Student: How can a small helical binder fit a site that mixes arginines, aspartates and exposed hydrophobic side chains, mostly on loops? The target is bacterial dihydropteroate synthase, an enzyme of folate synthesis.

Target sequence: MRHSPRLVAIVNVTEDSFSDGGRFLSPQAALEHARGLTAAGADVIELGPASSNPDAAPVPADTQIARIAPVLDGLAGQAPSISIDATDPEVIRYSLAAGASMLNDVRGFPNERLYPELAESDASLVVMHSLLGRDRATRGAATVGEVLDSIDRFFDQRLATLVRAGVSEERLIVDPGMGFFLASDPRPSIAVLQRIPELRARFGRPVFVSVSRKSFLRAVSGSHVDAIGPATLAAELYAARAGADYIRTHDVVALRDGIAVERALGNED

Starting minibinder: ISLEELEEAAEILVELSEIEAVKQSGQELPPSAIQRAVELEARHKELVRKMAPDDKDELAQVQQYFPGVEAERKRARQ

The predicted pose of the binder on its target:
Amino acid sequence: MRHSPRLVAIVNVTEDSFSDGGRFLSPQAALEHARGLTAAGADVIELGPASSNPDAAPVPADTQIARIAPVLDGLAGQAPSISIDATDPEVIRYSLAAGASMLNDVRGFPNERLYPELAESDASLVVMHSLLGRDRATRGAATVGEVLDSIDRFFDQRLATLVRAGVSEERLIVDPGMGFFLASDPRPSIAVLQRIPELRARFGRPVFVSVSRKSFLRAVSGSHVDAIGPATLAAELYAARAGADYIRTHDVVALRDGIAVERALGNED
Amino acid sequence: ISLEELEEAAEILVELSEIEAVKQSGQELPPSAIQRAVELEARHKELVRKMAPDDKDELAQVQQYFPGVEAERKRARQ
Repeated sequence: MRHSPRLVAIVNVTEDSFSDGGRFLSPQAALEHARGLTAAGADVIELGPASSNPDAAPVPADTQIARIAPVLDGLAGQAPSISIDATDPEVIRYSLAAGASMLNDVRGFPNERLYPELAESDASLVVMHSLLGRDRATRGAATVGEVLDSIDRFFDQRLATLVRAGVSEERLIVDPGMGFFLASDPRPSIAVLQRIPELRARFGRPVFVSVSRKSFLRAVSGSHVDAIGPATLAAELYAARAGADYIRTHDVVALRDGIAVERALGNED
Repeated sequence: ISLEELEEAAEILVELSEIEAVKQSGQELPPSAIQRAVELEARHKELVRKMAPDDKDELAQVQQYFPGVEAERKRARQ
């Protein structure tokens, strides 16, 4: 009970609302949904403007901006923290200017030309580790040991580089990566979850965990994504007990209720 | 779906976009490009079916990471 994670609600934004096991919402629907999630207990609303229907081409920056602008405007001054899930420097720049309080870049902020602008902002930065930059032939085959070593080297280097560029260390949040970002095999993701306390202690930064509906859970349980809710909740509650500071989820209510029940069962005599 | 197949799907979409750009420019497509587009569309449809058991949020984030997608975004002409 001493530690309670902040709940990060996933809100994927596209031109037309679409639901296929996950919600992909038009800007107006996303705004309404974000307000409902805030009322349900989300501490952070994370907008994903680069998400597409399965058949869609890559989403250009100006389209991503058009998707998030009405939602950011509608939430201004009223919402909990707003995170933007974006890798494109133009989208990141827009998001900072429009008042986003957090940025989540799944590439871990590799573009050093952006660093002066990051340093002059106040937003928290979710720096995510991934092995997707490896050679195509070896991608997805990383062992547990290789994943853990890669995490240590990545954060040792990337956090230092951001701080040298003037980004305050207090703004940095570490995400070790999960699922397909690490390997096709579920074992590395499981090992990373088990290592949350060590990750937190090693880097002295808040730990951000995103396990919701991820591929490694399906590999463990055998469930289709439409039925992965129980496995998701189990992994999220594990991450919370392990000391994760942020948990990114599709189902804020399930996670909130699971934490409440575990707190009640924890016997605070 | 495998990470190799997911990267293949992303690359197919980029190549189809390039073929469509030539068509929109008014240039006549050679028969080999027309046949290539048919083959890519069929393969892509098969790969999309393989994505059905997986989470669309995770797939979308991973697909954005691949070099072909990054190169298309960096062109800045669009």

Tutor: It has to accommodate both charges while covering nonpolar surface. All structures and shifts in binding here are computed, not measured. Each trial changes the best binder so far, called the reference, and is compared with it.

Student: What comes of p.Gln61Glu with p.Tyr65Phe, in helix 3?

Tutor: The pair ranks worse. In the reference, Gln61 hydrogen-bonds to target Asp85, and Tyr65 lies against target Val106, Arg107, Ser130 and Leu132. An acid beside an aspartate could hurt, as could losing the hydroxyl, but the variant has no reliable pose to check.

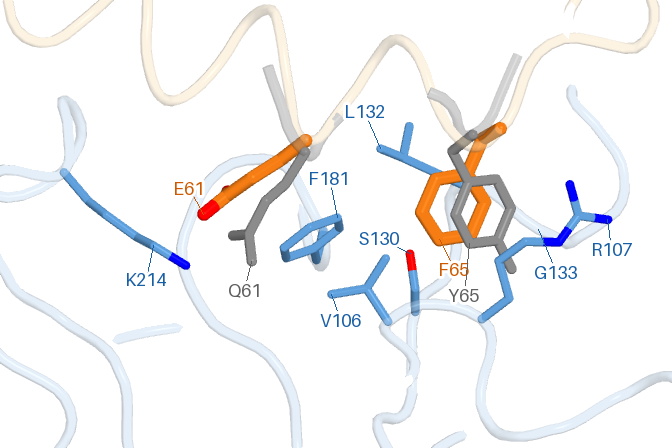
Changes p.Gln61Glu and p.Tyr65Phe near target Val106, Leu132 and Phe181, with old side chains gray, new ones orange and target residues blue. Throughout, dashed lines are the polar contacts of just the one model drawn; only those that persist from model to model count as bonds in the text.

Student: And p.Leu3Lys in helix 1 with p.Tyr65Gln?

Tutor: That is expected to be a far weaker binder. Leu3 normally rests on target Leu132, Arg139 and Phe180. Replacing it and the tyrosine ring with polar side chains may sacrifice packing, though the new placement is uncertain.

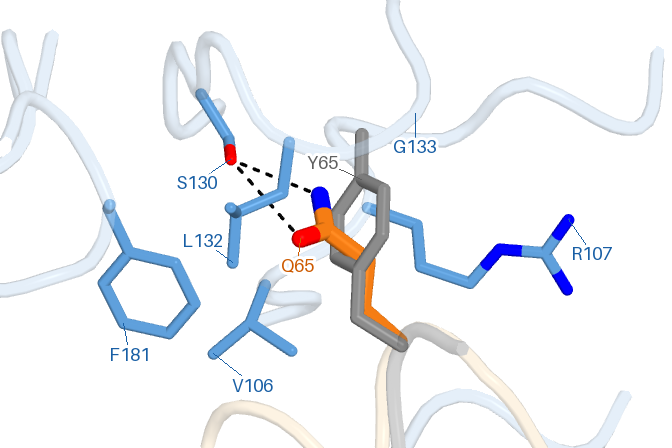
Change p.Tyr65Gln near target Val106, Arg107 and Leu132.

Student: What about p.Val14Leu, in helix 1?

Tutor: It ranks about the same. Valine only grazes target Pro58, and leucine finds no lasting contact. The starting design remains the reference.

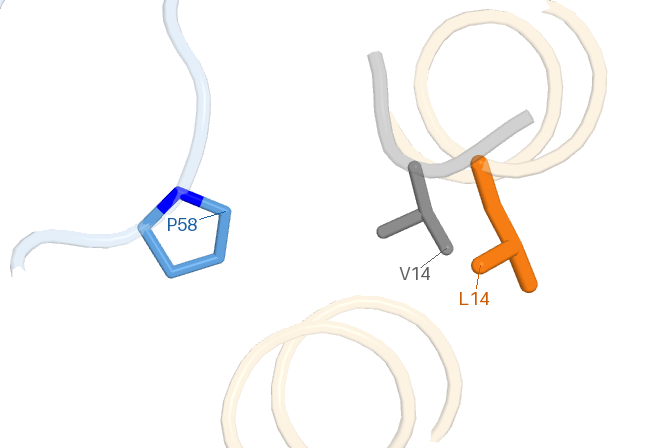
Change p.Val14Leu with target Pro58.

Student: How does p.Pro67Arg fare, in helix 3?

Tutor: It is superior by the score and becomes the reference. Proline has no stable partner, whereas arginine hydrogen-bonds to the backbone of target Ala56 and leans on target Pro58. Binder Tyr65 also gains a hydrogen bond to the backbone of target Gly133. These added loop contacts plausibly explain the gain.

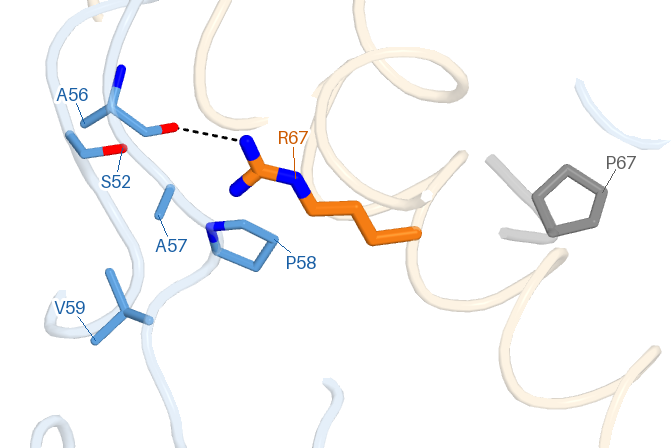
Change p.Pro67Arg near target Ala56 and Pro58, with the old binder laid onto the new pose.

Student: What follows from p.Leu6Met with p.Glu7Asp, in helix 1?

Tutor: The design ranks far worse. Leu6 covers target Phe180, and Glu7 forms salt bridges with target Arg136 and Arg139. Aspartate may fall short, or methionine may fit the ring poorly, but neither is tested alone and no dependable pose emerges.

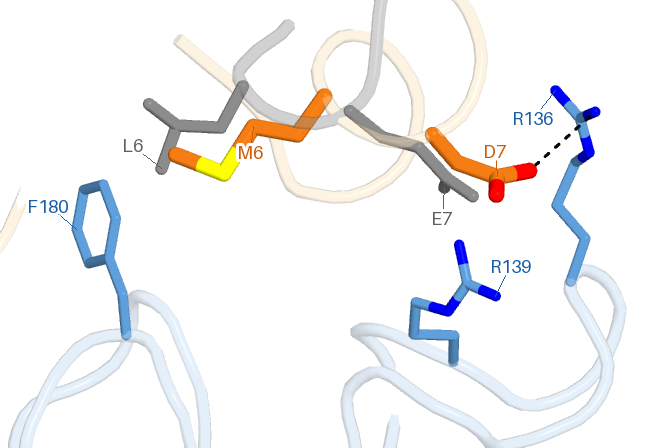
Changes p.Leu6Met and p.Glu7Asp near target Arg136, Arg139 and Phe180.

Student: And p.Leu13Val in helix 1 with p.Gln63Gly in helix 3?

Tutor: A weaker binder is expected. Position 13 moves from target Ala56 to target Ala57 and Pro58, while position 63 loses its faint contact with target Pro54. Binder Leu6 also leaves target Phe180. Lost packing or glycine's tendency to loosen helices could be responsible.

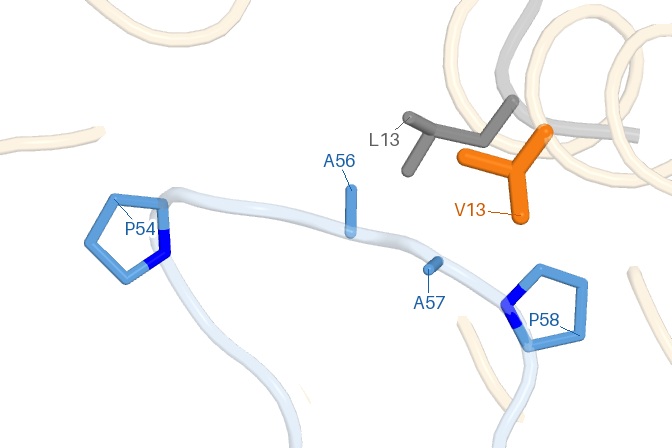
Change p.Leu13Val near target Ala56, Ala57 and Pro58.

Student: What does p.Gln61Glu do alone?

Tutor: It is inferior by the score. Glutamate stays on target Phe181 and gains salt bridges to target Lys214 and Arg248, but gives up the hydrogen bond to target Asp85. Binder Asp55 also switches from target Arg213 to Arg218. Apparently the new bridges do not repay the lost contacts and the cost of taking a charge out of water.

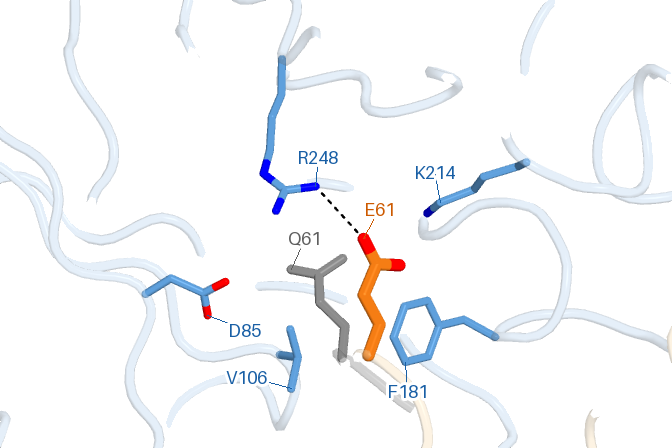
Change p.Gln61Glu among target Asp85, Phe181, Lys214 and Arg248.

Student: And p.Leu6Ala?

Tutor: This one is expected to be a much weaker binder. Alanine touches target Pro186 instead of Phe180, and neighbouring binder residues Leu3 and Glu7 lose some packing. With only one change involved, this suggests that leucine's bulk against the aromatic ring matters.

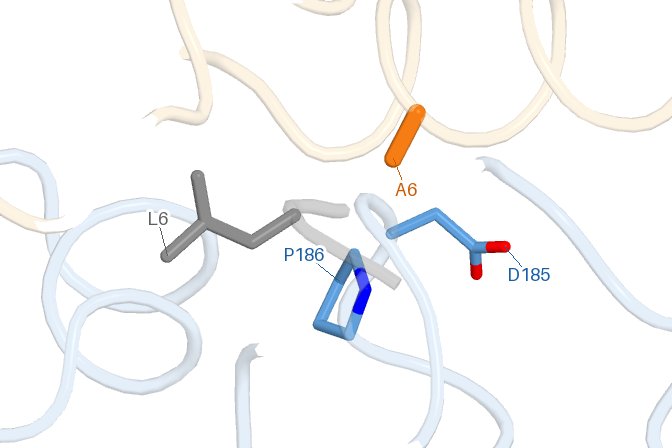
Change p.Leu6Ala near target Asp185 and Pro186, with the old binder laid onto the new pose.

Student: What happens with p.Gly68Asp, in helix 3?

Tutor: By the score it is about level, so it is not kept. Glycine merely brushes target Arg107, while aspartate rests against it and hydrogen-bonds to target Thr87. Binder Gln64 loses its own contact with that threonine, perhaps cancelling the benefit.

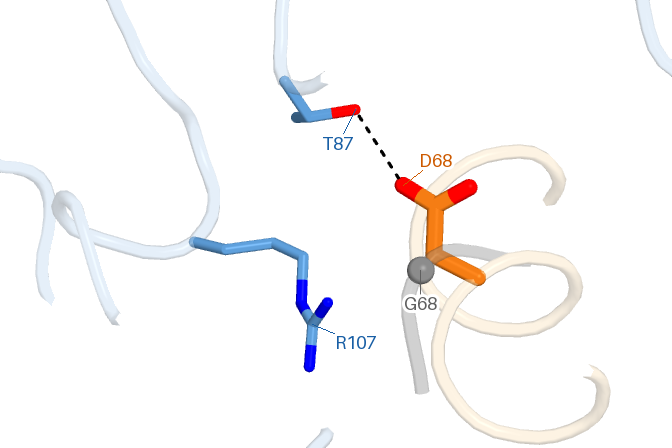
Change p.Gly68Asp beside target Thr87 and Arg107.

Student: How about p.Glu58Met with p.Glu72Asp, in the same helix?

Tutor: Together they are far inferior by the score. Glu58 hydrogen-bonds to the backbones of target Phe180 and Ser215, and to that serine's side chain. Methionine only packs against target Phe180 and Phe181, and the pose shifts. Position 72 keeps its salt bridge to target Arg107, so the lost hydrogen bonds are the likelier cause, though that is not isolated.

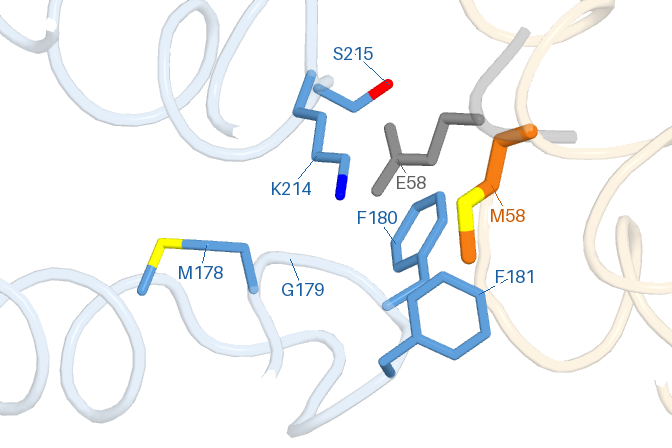
Change p.Glu58Met near target Phe180, Phe181 and Ser215.

Student: What about p.His44Phe in helix 2 with p.Asp55Glu in helix 3?

Tutor: The result is expected to be a far stronger binder, and it becomes the reference. His44 hydrogen-bonds to the backbone of target Pro54 and touches target Asp55; phenylalanine instead lays its nonpolar ring on that proline. At binder position 55, the longer acid trades a salt bridge with target Arg213 for one with target Arg218, and reaches target Val225.

The whole pose shifts, taking binder Leu3 from target Leu132 and Phe180 to target Arg218 and Ala219. The gain may come from this reseating, and neither change can be credited alone.

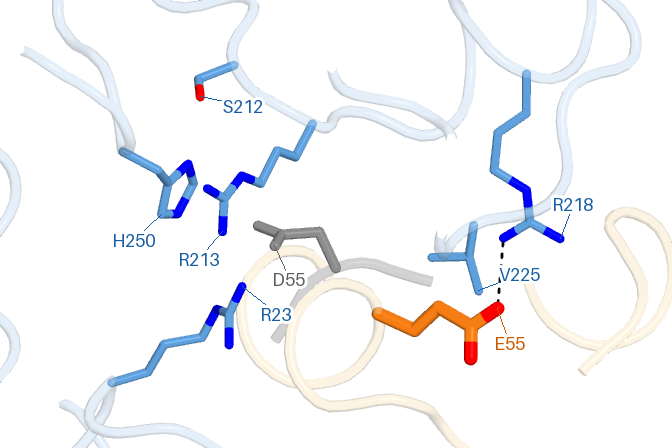
Change p.Asp55Glu near target Arg213, Arg218 and Val225.

Student: And p.Gln63Lys with p.Tyr65Phe?

Tutor: That combination ranks far worse. In this reference, Gln63 and Tyr65 hydrogen-bond to the backbones of target Pro54 and Gly133, respectively. Phenylalanine lacks the hydroxyl, and lysine may replace the amide poorly, but without a trustworthy pose this remains inference.

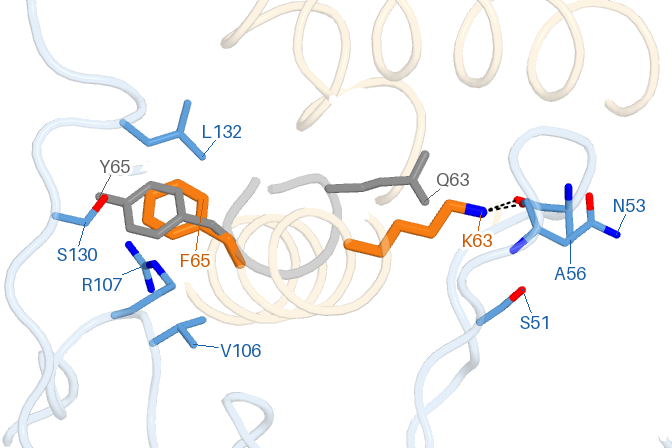
Changes p.Gln63Lys and p.Tyr65Phe near target Asn53, Arg107 and Leu132.

Student: How does p.Gln61Glu behave on this reference?

Tutor: It ranks about equally and is not carried forward. Glutamate again keeps target Phe181 and bridges to target Lys214 and Arg248. Here Gln61 has no hydrogen bond to target Asp85 to lose, which may be why the earlier penalty disappears.

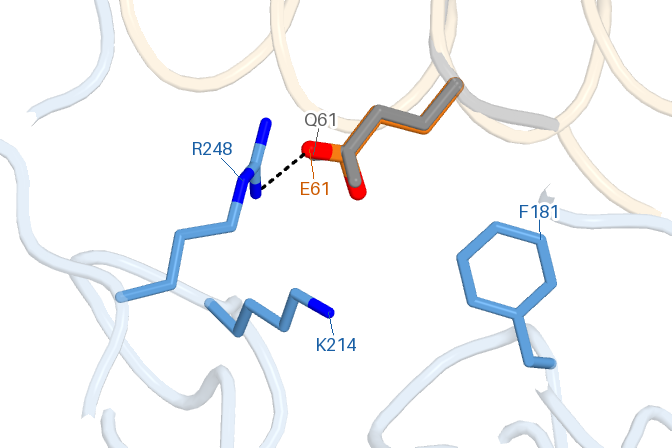
Change p.Gln61Glu with target Phe181, Lys214 and Arg248.

Student: What does p.Arg67Asn do?

Tutor: Predicted binding is essentially unchanged, so arginine stays. Asparagine loses the hydrogen bond to target Ala56 but still touches target Pro58. The earlier gain may therefore owe more to that packing, or to removing proline, than to arginine's charge.

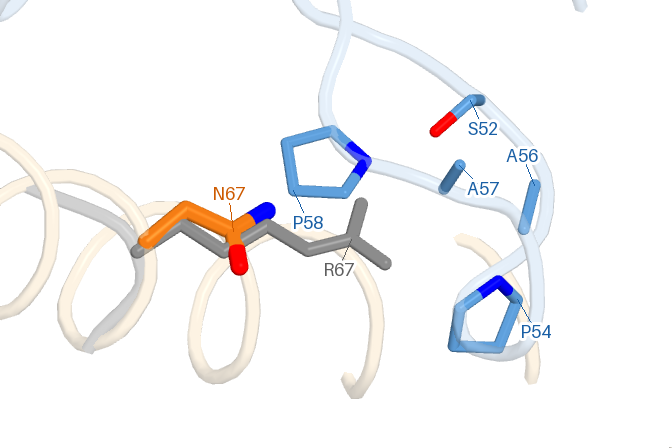
Change p.Arg67Asn near target Ala56 and Pro58.

Student: Which design ranks best overall?

Tutor: The one carrying p.His44Phe, p.Asp55Glu and p.Pro67Arg. It ranks far better than the start, and its interface is predicted with confidence.

Its sequence: ISLEELEEAAEILVELSEIEAVKQSGQELPPSAIQRAVELEARFKELVRKMAPDEKDELAQVQQYFRGVEAERKRARQ

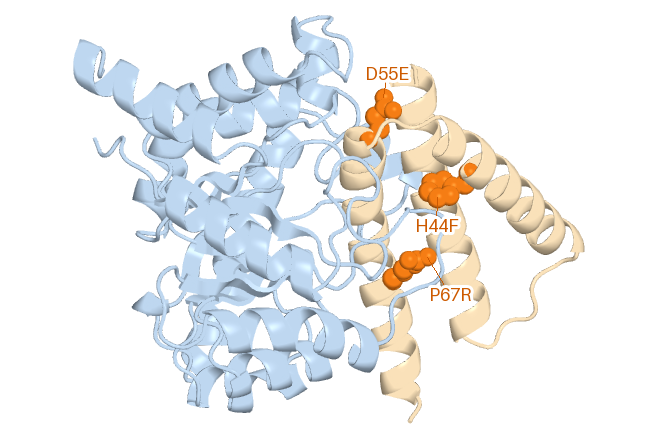
The final complex, with the target pale blue, the binder pale orange and side chains that differ from the start as orange spheres.

Student: So what does this target want from a binder?

Tutor: The predictions favor a bulky hydrophobic side chain at binder position 6, against target Phe180. With evidence only from paired changes, they also favor Glu58 for hydrogen bonds around target Ser215, and Tyr65 for its ring against target Leu132 and its hydrogen bond to target Gly133. Phe44 and Glu55 are favored together, placing a ring on target Pro54 and a long acid at target Arg218. At position 67, arginine or asparagine can cover target Pro58.

They argue against shrinking Leu6 and, less directly, against stripping polar groups that hold the target's backbone. Position 61 is best left as glutamine: even beside lysine and arginine, extra salt bridges there bring no predicted gain.